The surface that the binder covers lies toward the C-terminal end of an Arm DNA-binding domain-containing protein from Bacteroidales. It is built from helices and adjoining loops, with aliphatic and aromatic side chains set among polar and basic ones. The binder is a three-helix miniprotein of 63 residues.

Target sequence: METKIKEDKKDKRRSTFAILFYINRTKIRKDGMCQLLCNISIDAESQQVGTKVSVNPSLWDSTQGRAAGRSQNALQVNKSIDELTERIKNHHKEIKESLGFVTAELVKNALKGIAQKPLTLMKLFEEHNDEFKKRVGVDRKKEAHDVYVVSYNHLLAFIRKKYDADDVTLRSLNWKIRSMLTPLVQRKVIP

Starting binder sequence: MKLNKEQREIAKELVRFALEKTKGGNKDEIAINALSILLFVLGVDEDEAFKVARKVLKEVKNE

In silico complex, binder last:
């Protein structure tokens, strides 16, 4: 005789994704306009994205995250918001399908038109080792870094033997470990 | 966490490869770390990645 409590397990596998548009009223340009800014939050990570959209600050409704009224500026701003929102959602979906996870930084880079190389296994491992190395002699041991370097070299040799390549994209590995996915860039590596 | 059949065979291949390439008393640690980092890069929780890697190593040694 036990009642199922809905909220007990609601947050365990929850991924969050929020988009917020705003302006900074203390930074008015010479033409009297403000830059439209965007914050992208995915899980515990946030990224600010500047836009080339100019907003008349007297029209901005911060509660709604939109421009008010039907002036040309308001219509153009709100059209830009809708278009950027759709681009953000599309990048989020594409990245998540390709990698099995997504971060605000990955979405921001896609929006900026930076040529994103596909995320690859050996590059990510190298980045992990580089970040670990920066902390050696601070709060990480050289011996642990040495082990990561050896493990990297063995994985590289394995990738070369098995795949005849120096690296593999995460998409090509097709390891659908969905129940355990978290953003790699947000993980703290403990030695 | 559960690796499917294909994933488990690839994980075993990596562990066998790392054990073969490493001479010395720390070869088990190096093989576990290689598979654990692969899993970590793929988004598996760090503690779970080590748990899985230890299990795969045990399976390889029982062959």
């Amino acid at each position: 005789m036990e009642t199922k409590i809905k909220e007990d397990k609601k947050d365990k596998r929850r991924s969050t994704f929020a988009i917020l548009f705003y302006i900074n009223r203390t930074k008015i340009r010479k033409d009297g306009m403000c830059q439209l800014l965007c914050n992208i939050s995915i899980d515990a990570e946030s990224q600010q994205v500047g836009t080339k959209v100019s907003v008349n600050p007297s029209l901005w409704d911060s509660t709604q995250g939109r421009a008010a009224g039907r002036s040309q500026n308001a219509l153009q701003v709100n059209k830009s918001i809708d278009e950027l929102t759709e681009r953000i959602k599309n990048h989020h979906k594409e990245i998540k399908e390709s990698l099995g996870f997504v971060t605000a930084e990955l979405v921001k880079n896609a929006l900026k038109g930076i040529a994103q190389k596909p995320l690859t296994l050996m590059k990510l491992f190298e980045e992990h080792n580089d970040e670990f190395k920066k902390r050696v002699g601070v709060d990480r041991k050289k011996e642990a870094h040495d082990v990561y370097v050896v493990s990297y070299n063995h994985l590289l040799a394995f990738i070369r033997k098995k795949y005849d390549a120096d690296d593999v994209t995460l998409r090509s590995l097709n390891w659908k470990i969905r129940s355990m996915l978290t953003p790699l860039v947000q993980r703290k590596v403990i030695p | 966490m559960k690796l499917n059949k294909e994933q488990r065979e690839i994980a075993k291949e990596l562990v066998r490869f790392a054990l073969e390439k490493t001479k010395g008393g720390n070869k088990d640690e190096i093989a576990i770390n290689a598979l654990s980092i692969l899993l970590f890069v793929l988004g598996v929780d760090e503690d779970e990645a080590f748990k899985v890697a230890r299990k795969v190593l045990k399976e390889v040694k029982n062959e």

All structures here are computed, and every effect on binding is judged from those models rather than measured. Each trial makes one substitution in the parent, the best design so far. Residues numbered above 100 belong to the target, and the others to the binder.

## Trial 1: F17L

In the predictions, F17L appears to compromise binding severely. The parent's F17, on helix 1, rests against target A157, F158 and K161. Leucine is still hydrophobic, but it replaces a flat ring with a smaller, branched group. The variant has no reliable modelled pose, so the cause cannot be traced to particular contacts.

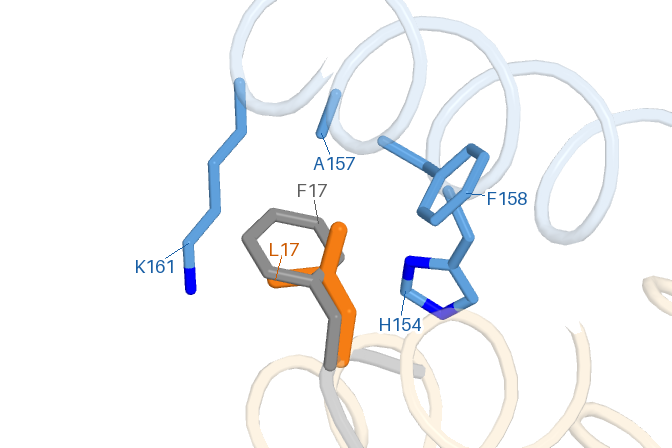
F17L beside target H154, A157, F158 and K161, with the old side chain gray, the new one orange and target residues blue. In every panel, a dashed line is a polar contact in that particular model; some don't hold up in repeat predictions, and the text doesn't count them.

## Trial 2: I37V

With I37V, the predicted verdict on binding is no real change. On helix 2, I37 lies against target F125, H128 and Y148. The shorter valine keeps F125 and Y148 but exchanges H128 for S151. Binder I30 loses its contact with V150 and its backbone hydrogen bond to S151, while L38, F40 and V41 gain packing. These changes plausibly cancel, and the parent stays.

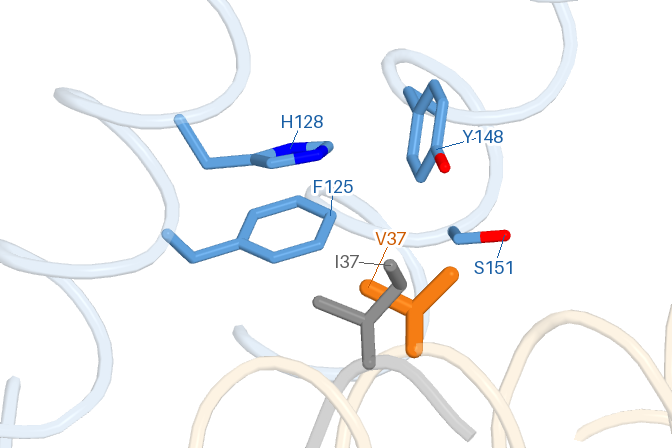
I37V with target F125, H128, Y148 and S151.

## Trial 3: E13Y

Should the binder carry E13Y, its affinity is predicted to fall sharply. E13, on helix 1, packs against target F158 and forms a salt bridge with K162. Tyrosine removes the negative charge and adds a bulky ring. Either change could be responsible, but no dependable pose emerges to distinguish them.

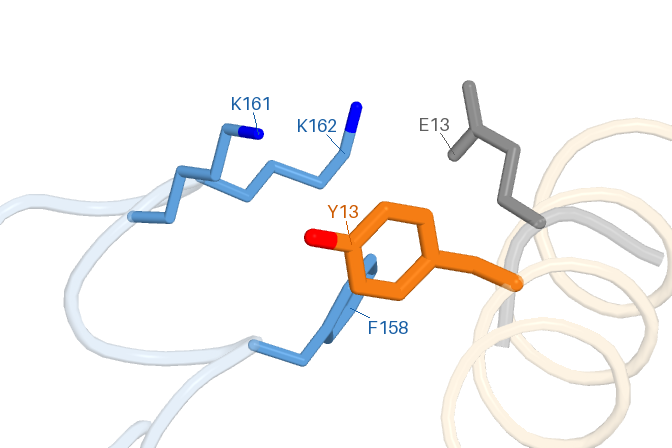
E13Y with target F158, K161 and K162.

## Trial 4: F40H

Against the target, the F40H variant is predicted to outperform the parent. F40, on helix 2, only leans on target R187, whereas histidine hydrogen bonds to it and packs against L184. Binder A18 also gains contact with H154, and L38 with L155. A ring with polar atoms probably suits this partly charged region better than a hydrocarbon one. F40H is carried forward.

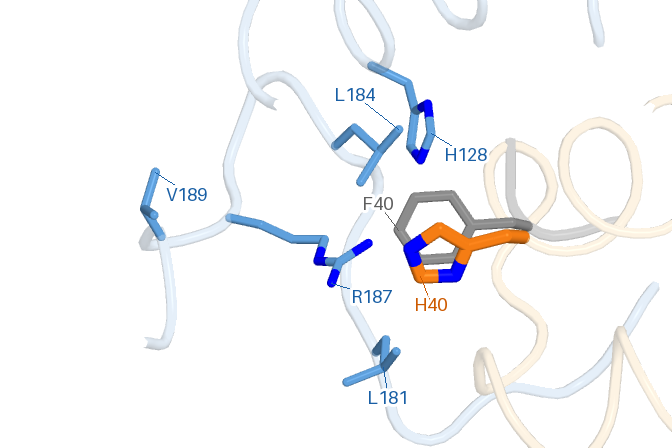
F40H with target H128, L181, L184, R187 and V189.

## Trial 5: F17L

Tried in the H40 parent, F17L is expected to weaken the complex greatly. Phenylalanine again starts against target A157, F158 and K161, and the leucine variant again yields no trustworthy pose. Histidine at position 40 does not rescue the substitution, and the parent is kept.

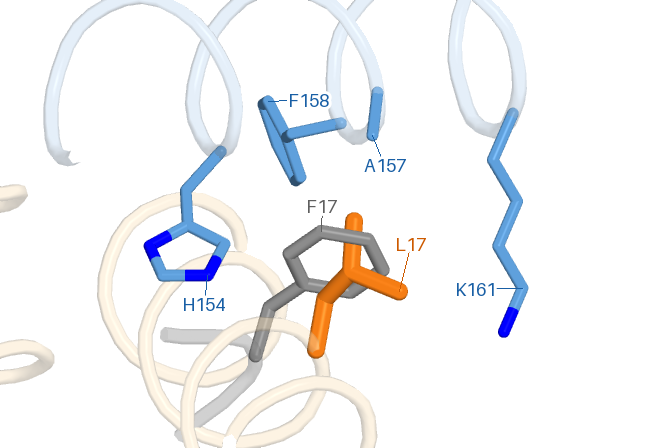
F17L with target H154, A157, F158 and K161.

## Trial 6: L39W

In the models, L39W appears to damage binding badly. L39, on helix 2, packs against W175 in a target loop. Tryptophan, although larger, only grazes W175. Binder I10 loses its own contact with that residue, while E13 gains packing against K162. The indole ring is probably too bulky to let the binder settle around W175.

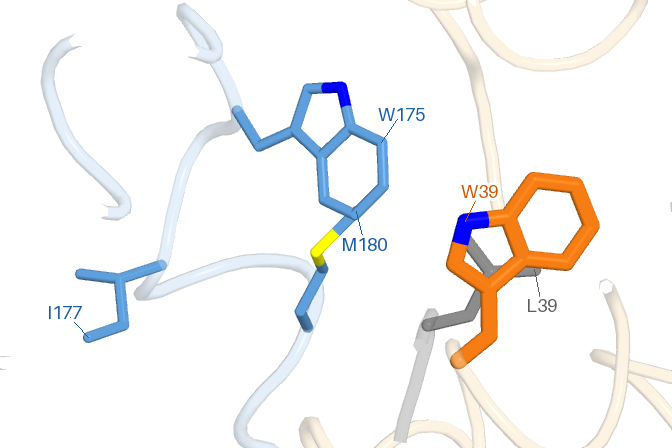
L39W with target W175, I177 and M180.

## Trial 7: I37F

For I37F, the computed verdict is improved binding. Phenylalanine keeps isoleucine's contacts with target F125 and H128, gives up Y148, and reaches L121 and L124. The binder shifts, so that I30 packs against S151 while N33 leaves V147 and L38 leaves L155. The broad ring seems to fill this largely hydrophobic patch more fully than isoleucine or valine. I37F joins F40H in the parent.

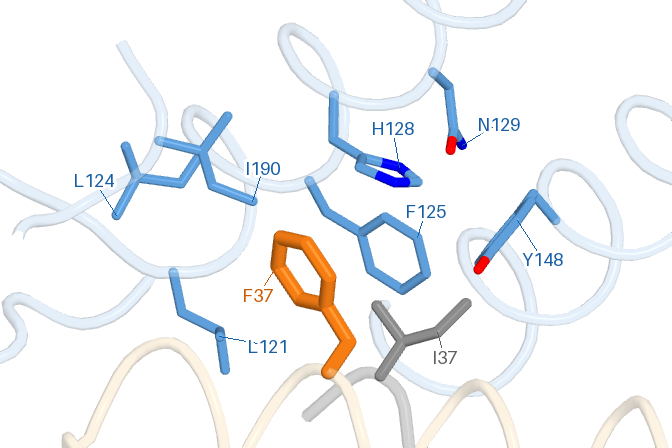
I37F with target L121, L124, F125, H128, N129, Y148 and I190.

## Trial 8: K21Q

If the binder carries K21Q, its predicted affinity holds about steady. K21, on helix 1, lies along target H154 and A157, and glutamine retains only H154. The lysine makes no salt bridge here, which may explain why its charge is dispensable. The substitution is not adopted.

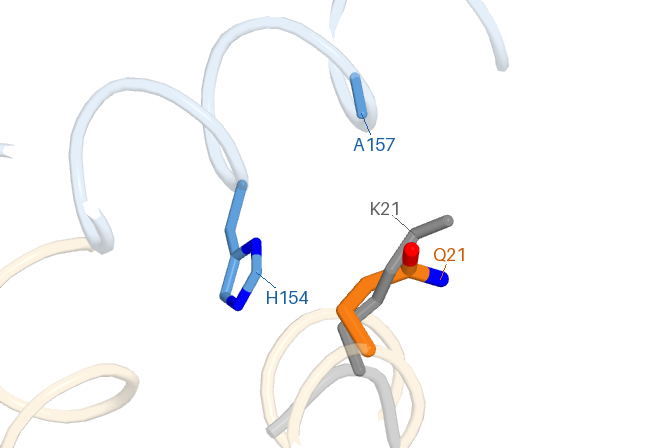
K21Q with target H154 and A157.

## Trial 9: L38M

The L38M variant performs on par with the parent in the modelled complex. Like leucine, methionine at this helix 2 position packs against target L121 and W175. The pose adjusts, bringing binder L3 onto W175 and taking F37 off L121. A flexible hydrophobic chain of similar size apparently does the same job, and L38 remains.

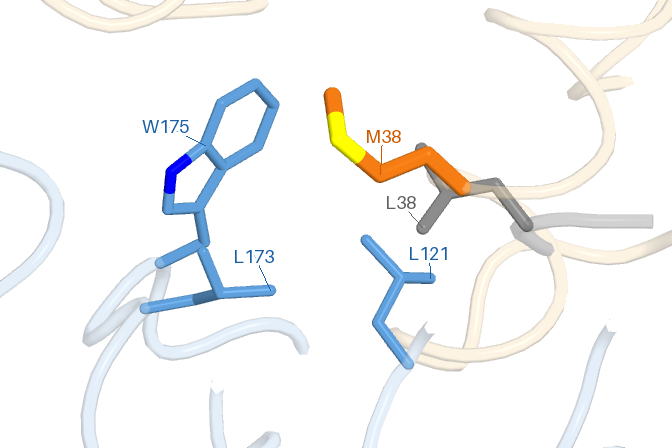
L38M with target L121, L173 and W175.

## Trial 10: E48Y

E48Y is expected to leave the complex essentially as stable as before. Neither glutamate nor tyrosine at this helix 3 position makes lasting contact with the target, which probably explains the tolerance. Binder L3 gains contact with target W175, but the parent stands.

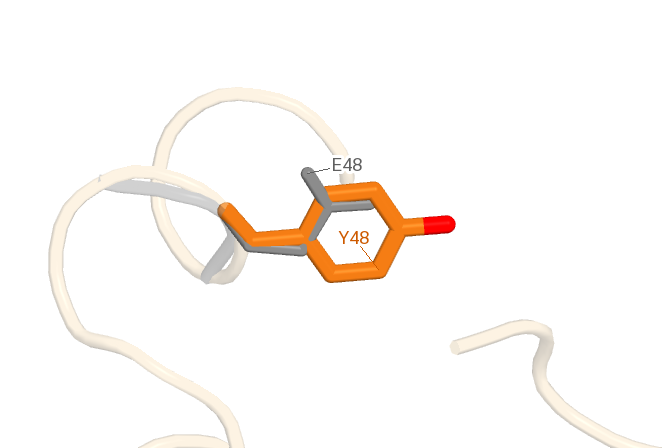
E48Y, with the old binder overlaid on the new pose and no target residue near enough to draw.

## Trial 11: K2R

By prediction, K2R appears to be neutral. K2, in the binder's N-terminal loop, has no stable partner on the target. Arginine preserves the charge and just brushes target M180, against which binder M1 now packs as the pose shifts. These peripheral contacts seem to add little, and K2 is retained.

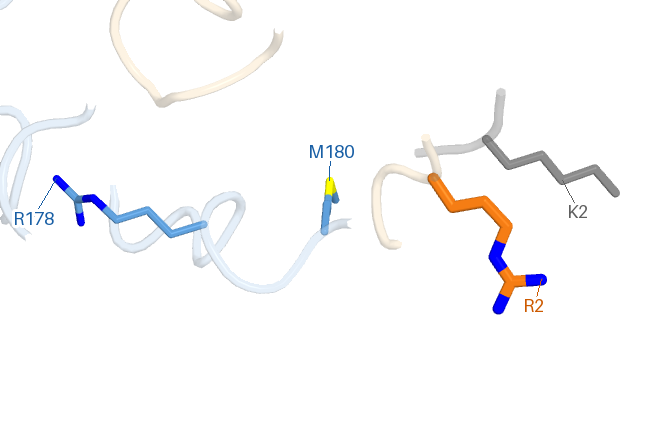
K2R with target R178 and M180.

## Trial 12: F37L

The modelled verdict on F37L is much worse binding. Leucine holds target F125 and H128 and picks up Y148, but it lets go of L121 and L124. The binder moves: N33 gains V147 and V41 gains F125, while A18 loses H154, E29 loses V147, and I30 loses its backbone hydrogen bond to S151. Leucine's partners match those of the original isoleucine, suggesting that phenylalanine's advantage lies in its reach. F37 stays.

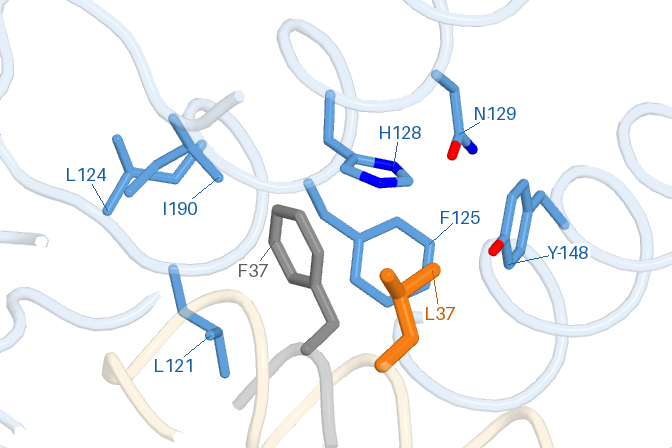
F37L with target L121, L124, F125, H128, N129, Y148 and I190.

## Trial 13: N33R

Should the binder carry N33R, its affinity is expected to rise. In the parent, N33 on helix 2 packs against target Y148. Arginine keeps that contact, adds a hydrogen bond to the same tyrosine and extends across V147, which binder I30 now also touches. The likely benefit is that arginine combines a long chain for packing with a hydrogen-bonding tip. N33R is carried forward alongside I37F and F40H.

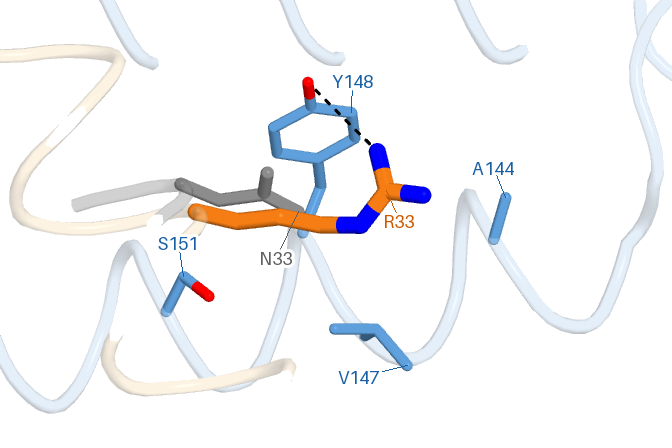
N33R with target A144, V147, Y148 and S151.

## Trial 14: M1T

Against the target, the M1T variant is predicted to match the parent. The binder's terminal methionine rests on target I177, whereas the shorter threonine finds no consistent contact and the pose shifts. Packing at this chain end evidently contributes little. The parent is unchanged.

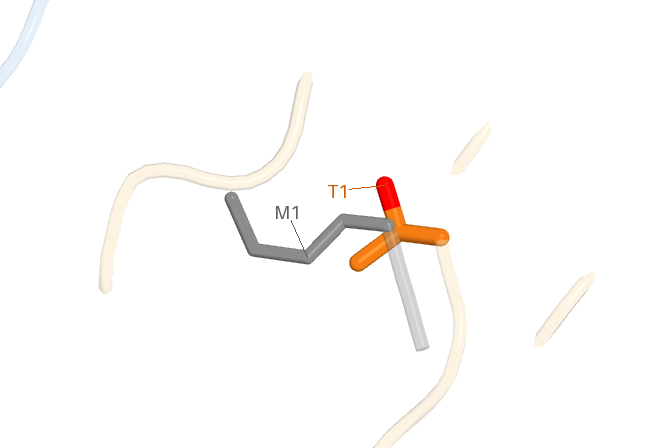
M1T, with the old binder overlaid on the new pose and no target residue near enough to draw.

## Trial 15: V41L

V41L is expected to weaken the complex. V41, on helix 2, sits against target L124 and L170, and leucine keeps both while adding L121. The contacts alone do not explain the loss, though the larger side chain may crowd a space that valine already fills. V41 is kept.

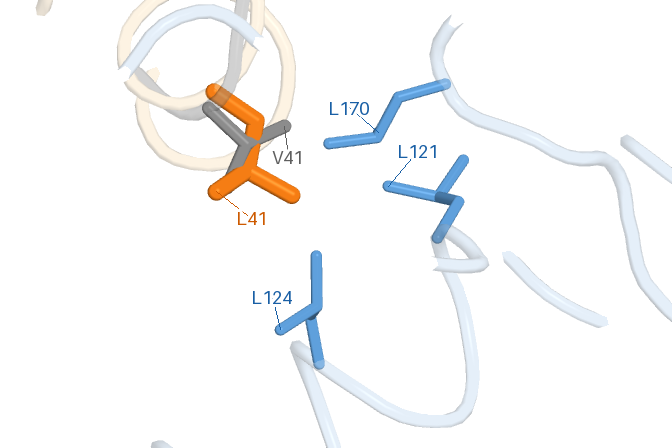
V41L with target L121, L124 and L170, the old binder overlaid on the new pose.

## Trial 16: A18M

In the computed complex, A18M appears to make little difference to binding. A18, on helix 1, touches target H154, and methionine extends to S151 as well. As the pose shifts, binder I30 loses H154 and A34 loses S151. Methionine thus seems merely to take over surface that other residues covered, and it is not adopted.

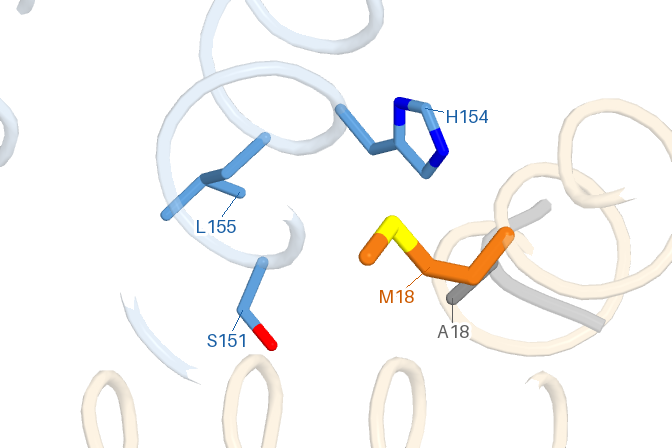
A18M with target S151, H154 and L155.

## Trial 17: F17P

For F17P, the predicted verdict is roughly steady binding. Proline abandons the ring's contacts with target A157, F158 and K161 and scarcely reaches H154. In the shifted pose, binder L14 makes a backbone hydrogen bond to H154 and L38 packs against W175. Meanwhile E13 loses F158, K21 loses H154, and T22 loses its hydrogen bond to H154.

The result is surprising, since proline usually disturbs helices and the milder leucine fares so poorly. The rearrangement may compensate, but the contacts do not explain the difference. The parent keeps F17.

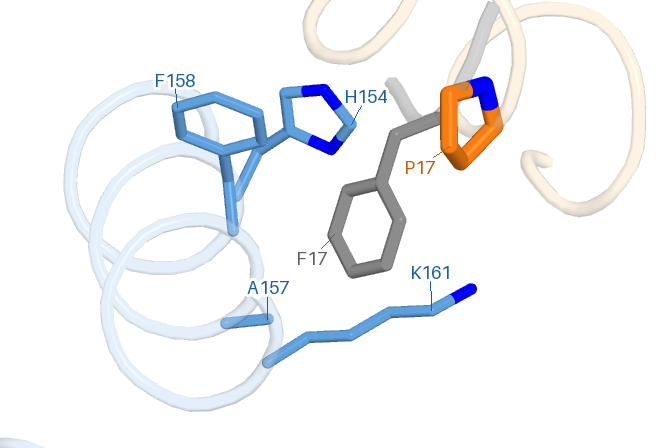
F17P with target H154, A157, F158 and K161.

## The final design

The best design is that of trial 13, carrying N33R, I37F and F40H. It is predicted to bind far better than the starting design, with a confidently modelled interface.

Final binder sequence: MKLNKEQREIAKELVRFALEKTKGGNKDEIAIRALSFLLHVLGVDEDEAFKVARKVLKEVKNE

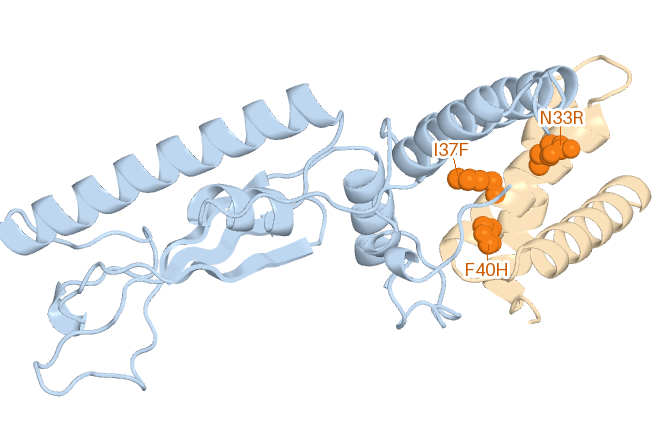
The final complex, with the target pale blue, the binder pale orange and side chains that differ from the start shown as orange spheres.

The predictions favor a binder whose helix 2 covers the target's hydrophobic patch with closely fitted side chains. Position 37 does best with phenylalanine, spanning target L121, L124, F125 and H128. Position 41 prefers valine against L124 and L170, position 39 prefers leucine against W175, and position 38 accepts leucine or methionine. On either side, hydrogen-bonding residues are favored: arginine at 33 for V147 and Y148, and histidine at 40. That histidine first bonds to R187 but packs against I190 in the final model, so its exact partner is less certain.

On helix 1, the models favor keeping E13 paired with target K162. F17 against A157, F158 and K161 is a sound choice, although the proline result shows that a ring is not indispensable. Binder positions 1, 2, 18, 21 and 48 tolerate the substitutions tried without clear gain. The predictions argue against leucine at 17, 37 or 41, tyrosine at 13 and tryptophan at 39, so a side chain's fit appears to matter more than its bulk or hydrophobicity alone.